The target is a Mut7-C RNAse domain-containing protein from Syntrophobacteraceae, possibly a single domain of it: METRARFFVDRMLGKVAKYLRILGYDACYGSIETTSQVQALRKEGYIVITGNTRWRHVPGVFYCEATRWHEQCQKLVNAGLVRLEEIDPFSRCLRCNRALEDVAREEVAGRVPEFVYATAPSFSRCPVCGRVYWPGSHLDKMTENFQQIMGWNLEDAGKRRKA

The starting design is an 82-residue minibinder: MKTKEQLIEQIADVFYLSVSEEEVLEIVEKFAEAPIEEIEEILDEYDAKEEAEIFDDGTVYLDTGYQGVAFNFEEFKEVMKQ

A model of the two together, with the target as the first chain:
């Protein structure tokens, strides 16, 4: 079922990794030091995202010269690697890069800000680290920002977070 | 009642991949010395202004869109003195 691009993001592009994970993409984050690493990642089906000219011409590598995170994200959208119909916001742990699991509100009492507990429509939890996630007001600001930068409407993409 | 270390760790989680660990500590130090009105300007220096919401009762909410930390700003300042 999953046919989306999978990414390995060079450490110089930390905000790109963050936002890819926010949008639900599998986005590993780390250093790229050797050609063998690039080939192994490519063999595993990862698209390597980097600003390092050493890797500019290597197959399976997306070279991004832009230095601002929103420009970097825009280049991924323009290249067809990040697409509105593929995003699944609120589905992936920002720390562990693992799929989140739904969790009952009662199980997170005392683990989130009280006003969040009272008002959030749903909660998720990372099965690896236990971090709790919820739809927040900042997501609306992100939606407006992404729509302006990317030319899409993220409101439709958020439907799956309400399972 | 959160400890200083717990609060810093929660703030660092919110900013993970956005700013470095050293920059998180700089932000916390700047917050401790600044009035609440300057929080957004401080965060703007780190390209992180989008992650803050300030409520009328002095609560600061730092939020990644689906994870966050909330603290009363005056209580934050007292905790940071410890």

The target site includes a basic helix bearing K15 and K18, nonpolar patches around L94 and F115, and the stretch from R131 to M142. All structures and binding outcomes here are computed, not measured. Mutated residues belong to the binder, and their contact partners to the target.

Q: In the first helix, V14 hydrogen-bonds through its backbone to K18. What does V14->L do?

A: The variant is predicted to bind far more weakly, and no reliable pose emerges. Leucine has the same backbone, so its bulkier side chain may be the problem.

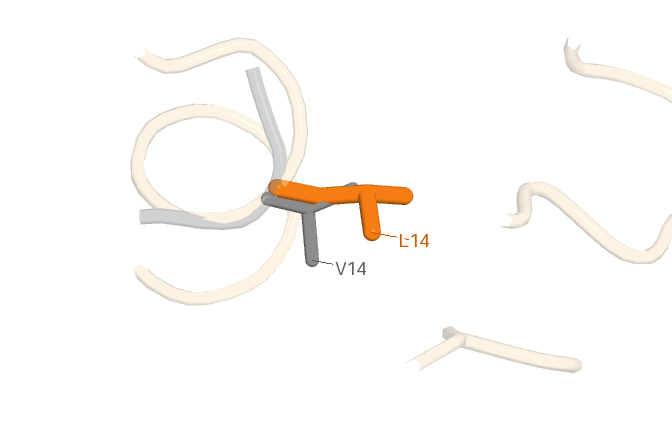
V14->L, with no target residue near enough to draw; close-ups show old side chains gray, new ones orange and target residues blue. The close-ups each come from a single predicted structure, whose polar contacts are dashed; the text follows the consensus of the predictions, so the two can differ.

Q: D13 forms a salt bridge with R131, D63 rests on H138, and Q67 on Y133. How do D13->N, D63->P and Q67->I fare together?

A: They are computed to be strongly unfavorable, leaving the binder's placement uncertain. Losing a charge pair or putting proline in a strand could each be responsible.

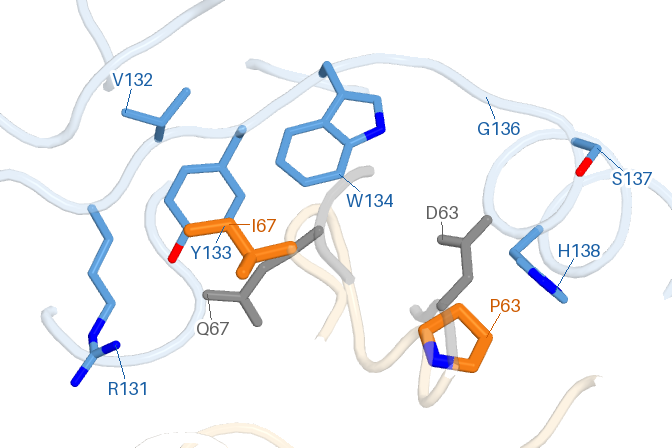
Q67->I and D63->P, with target R131 to W134 and G136 to H138.

Q: On the binder's strands, E53 hydrogen-bonds to S137, Y61 contacts F115, V116 and W134, and D63 meets H138. What about E53->L, Y61->M and D63->I?

A: This variant is inferior by the score. L53 has no lasting partner, M61 keeps only V116, and I63 stays on H138. Lost aromatic packing and hydrogen bonds may contribute, though the mutations cannot be separated.

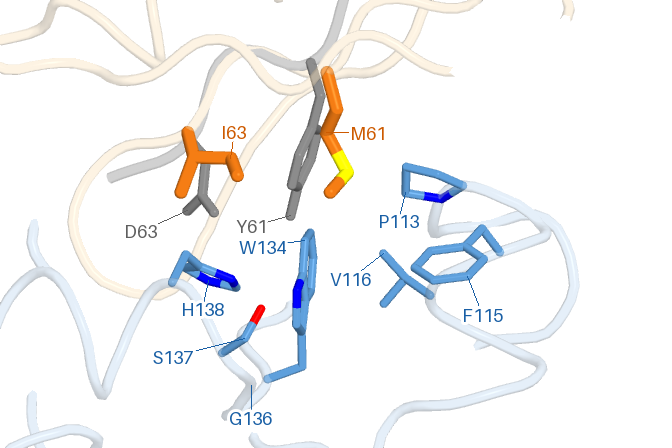
Y61->M and D63->I, with target F115, V116, W134 and H138.

Q: Loop residue E50 makes a backbone hydrogen bond to H138. What happens with E50->H?

A: The mutation is predicted to be neutral and is not kept. Histidine only grazes Y19 and K141, suggesting that neither side chain contributes much here.

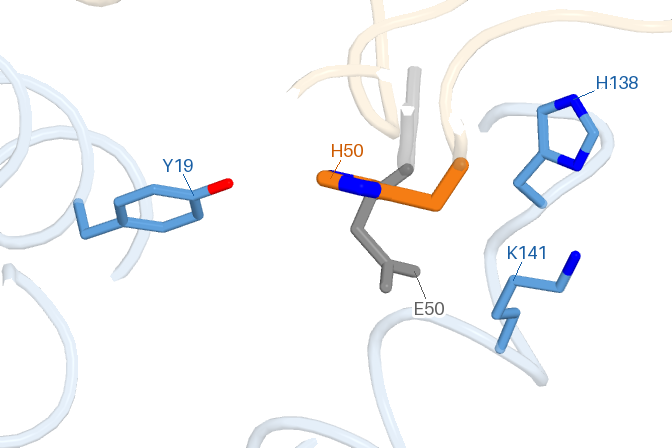
E50->H, with target Y19, H138 and K141.

Q: E51 pairs with K18, T64 lies against K18 and L94, and G65 bonds backbone to backbone with G136. What follows from E51->Q, T64->D and G65->S?

A: Predicted binding weakens, and the pose is doubtful. Removing a salt bridge or placing a charge beside nonpolar L94 might explain it.

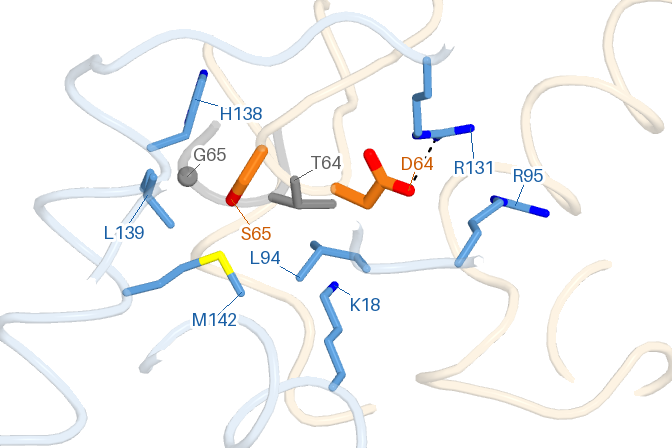
G65->S and T64->D, with target K18, L94, H138 and M142.

Q: A48 brushes K15, E50 bonds to H138, and F55 sits on F115. Consider A48->G, E50->K and F55->R: which way does it go?

A: The set is predicted to be highly deleterious, with no dependable pose. Added positive charge probably suits this lysine-rich site poorly, and arginine is an unlikely match for F115.

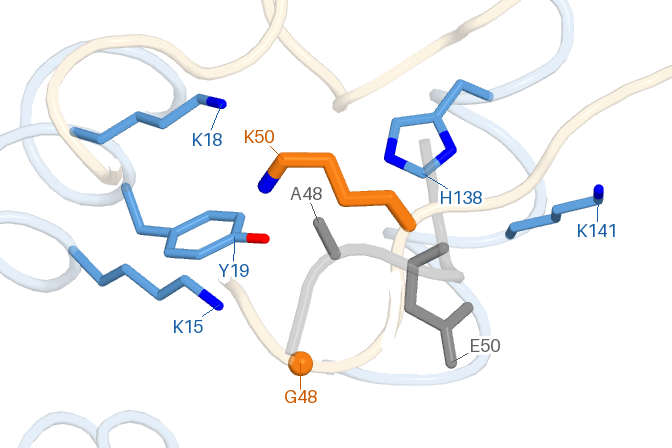
E50->K and A48->G laid onto the earlier pose, with target K15, K18, H138 and K141.

Q: G68, in the third strand, lightly touches W134. What is the effect of G68->P?

A: It is far inferior by the score, and the binder finds no convincing position. Proline may forbid a backbone shape that glycine allows.

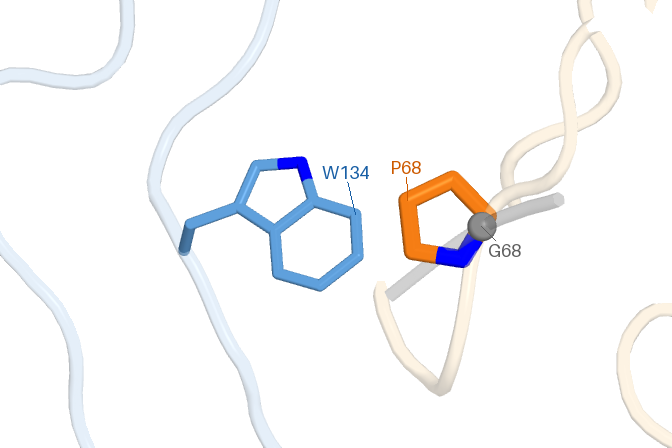
G68->P, with target W134.

Q: And G68->F, at that same spot beside W134?

A: This too is predicted to bind much more weakly, without a settled pose. Both results suggest that the position needs glycine's small size or flexibility.

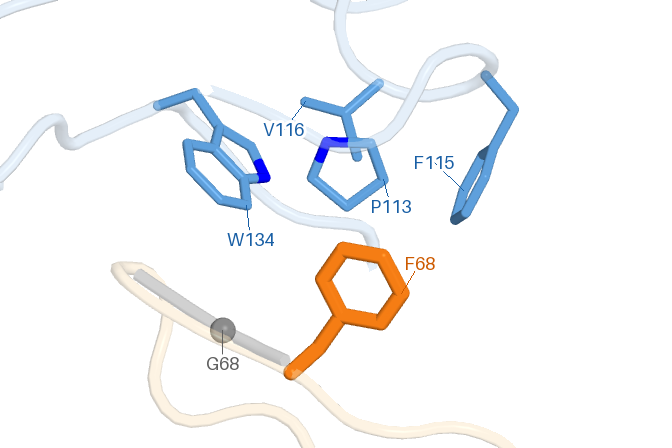
G68->F, with target P113, F115, V116 and W134.

Q: F15, in the first helix, has no persistent target contact. Does F15->M matter?

A: It is computed to be very unfavorable, and the complex cannot be modelled reliably. Interface contacts do not explain this; the ring may support the binder's own fold.

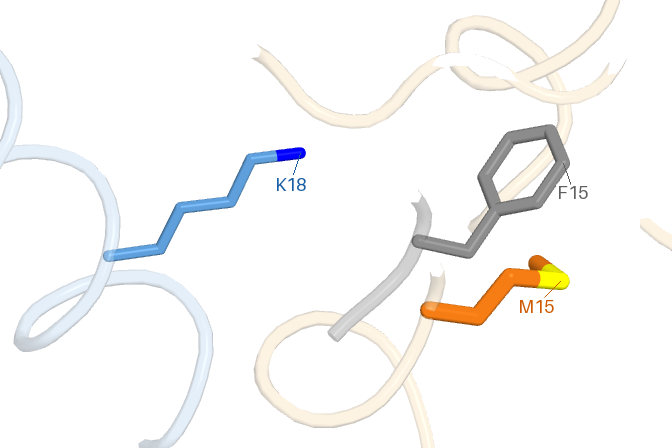
F15->M, with target K18.

Q: Return to G65 and its backbone bond with G136. What does G65->V bring?

A: Predicted binding is about unchanged, so the starting design remains the current lead. Valine keeps the bond and reaches M142, but binder T64 leaves L94, perhaps cancelling the gain.

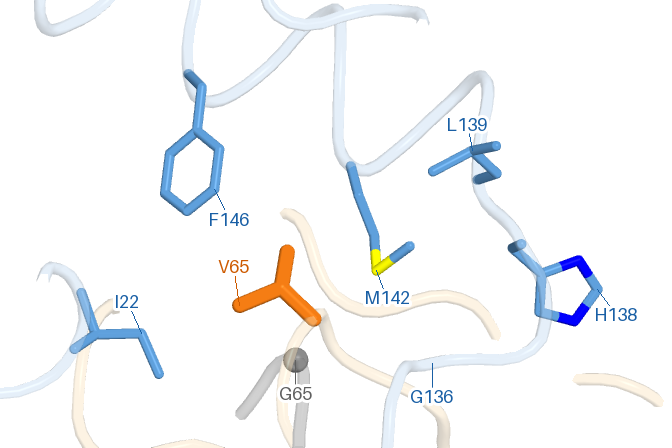
G65->V, with target I22, G136, L139 and M142.

Q: V14 bonds to K18 and A48 skims K15. Loop residue Y66 nestles among I22, F90, L94 and Y133, hydrogen-bonding to the backbones of R92 and W134. How do V14->S, A48->I and Y66->F turn out?

A: They are predicted to be severely deleterious, with no trustworthy pose. Position 14 has already proved sensitive, so the missing tyrosine hydroxyl need not be the cause.

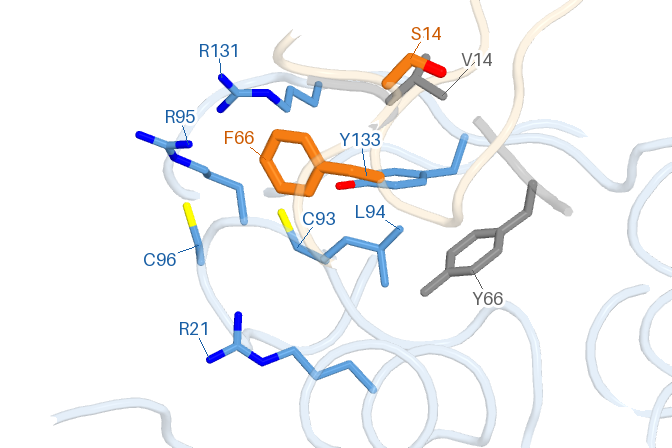
Y66->F and V14->S laid onto the earlier pose, with target R21, L94, R95 and Y133.

Q: Loop residue Q67 leans on Y133. What comes of shortening it with Q67->N?

A: The variant is level by the score and is set aside. Asparagine touches Y133 and W134, while binder E53 and Y66 lose their bonds to S137 and R92, possibly an even trade.

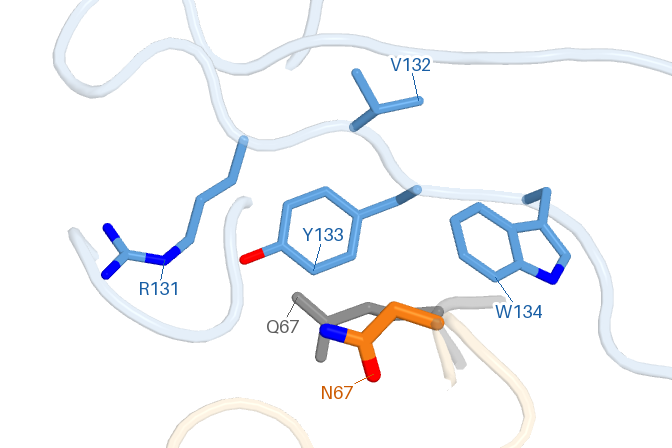
Q67->N, with target R131, V132, Y133 and W134.

Q: What if Q67->M faces Y133 instead?

A: It is predicted to bind more tightly and becomes the current lead. The partner is still Y133, but a flexible, nonpolar side chain probably suits that ring better than either amide.

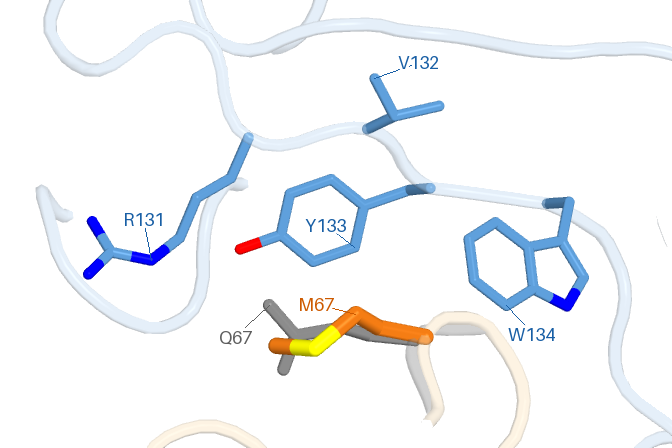
Q67->M, with target R131, V132, Y133 and W134.

Q: F31, in the second helix, has no regular target partner, F55 lies on F115, and Y66 fills its pocket, now also touching L100. What do F31->M, F55->M and Y66->M do?

A: The trio is computed to be favorable, and all three join the current lead. M31 stays off the interface and M55 keeps F115. M66 gives up L100 and the R92 bond but retains its other contacts, while binder M67 gains W134. Methionine may adapt well to these surfaces, though no single mutation can be credited.

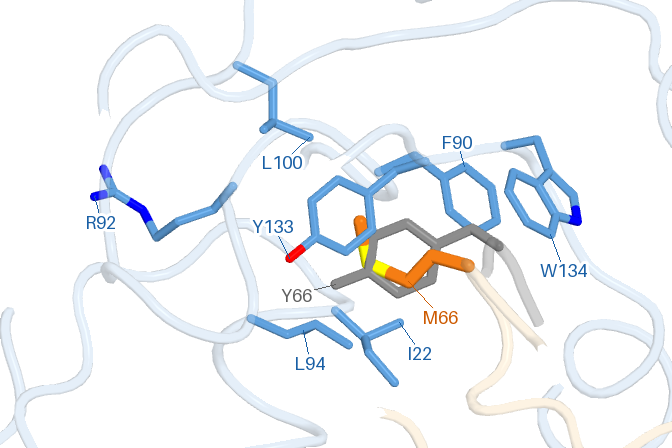
Y66->M, with target I22, F90, L94, Y133 and W134.

Q: In the current lead, strand residue D63 hydrogen-bonds to S137 and touches H138. How does D63->S compare?

A: It is predicted to be beneficial and is carried forward. Serine hydrogen-bonds to D140, where aspartate would likely be repelled. Elsewhere, binder E40 and D47 gain salt bridges to K141 and R68, and the backbone of binder Y16 bonds to K18.

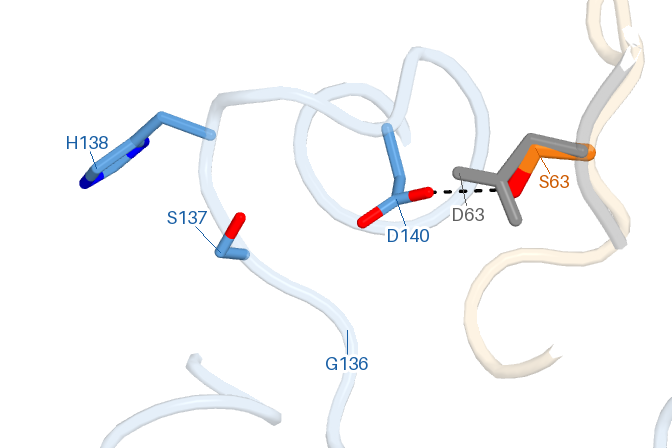
D63->S, with target G136, S137, H138 and D140.

Q: Loop residue Y16 holds K18, L94 and R95, E53 is just within reach of K141, and G68 grazes P113 and W134. What about Y16->F, E53->N and G68->P?

A: The variant is predicted to bind far more weakly and is dropped. F16 loses L94, N53 remains marginal, and P68 meets H138. Binder E40 and D47 lose salt bridges to K141 and K15, although binder E50 and E51 now pair with K15. Proline is the main suspect, given its earlier result alone.

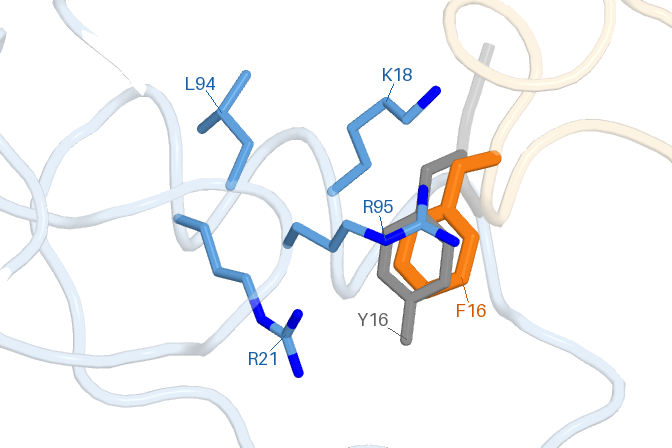
Y16->F, with target K18, R21, L94 and R95.

The best design combines Q67->M, F31->M, F55->M, Y66->M and D63->S. It has a confidently modelled interface and is predicted to bind far more tightly than the start: MKTKEQLIEQIADVFYLSVSEEEVLEIVEKMAEAPIEEIEEILDEYDAKEEAEIMDDGTVYLSTGMMGVAFNFEEFKEVMKQ

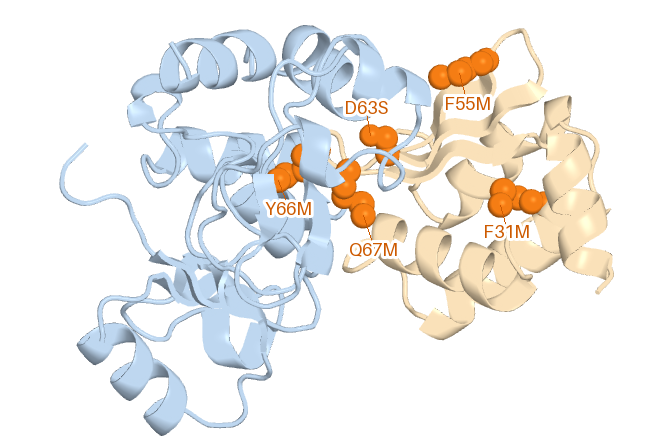
The final complex, with the target pale blue, the binder pale orange and changed side chains as orange spheres.

For this target, the predictions favor a binder with acidic residues at 13, 40, 47 and 51, facing target R95 and R131, K141, K15 and R68, and K18, respectively. They favor nonpolar packing from binder L17 against the K18 helix, M66 in the I22/F90/L94 pocket, M67 on Y133 and W134, and M55, Y61 and A70 around F115. Binder positions 65 and 66 pair their backbones with target G136 and W134, while a small, uncharged hydrogen-bonding residue at 63 suits target D140.

Binder V14, F15 and G68 are best left alone, since every single mutation tried there sharply weakens predicted binding. Added positive charge and a charge at binder position 64 also look worth avoiding, though that evidence comes only from combined mutations.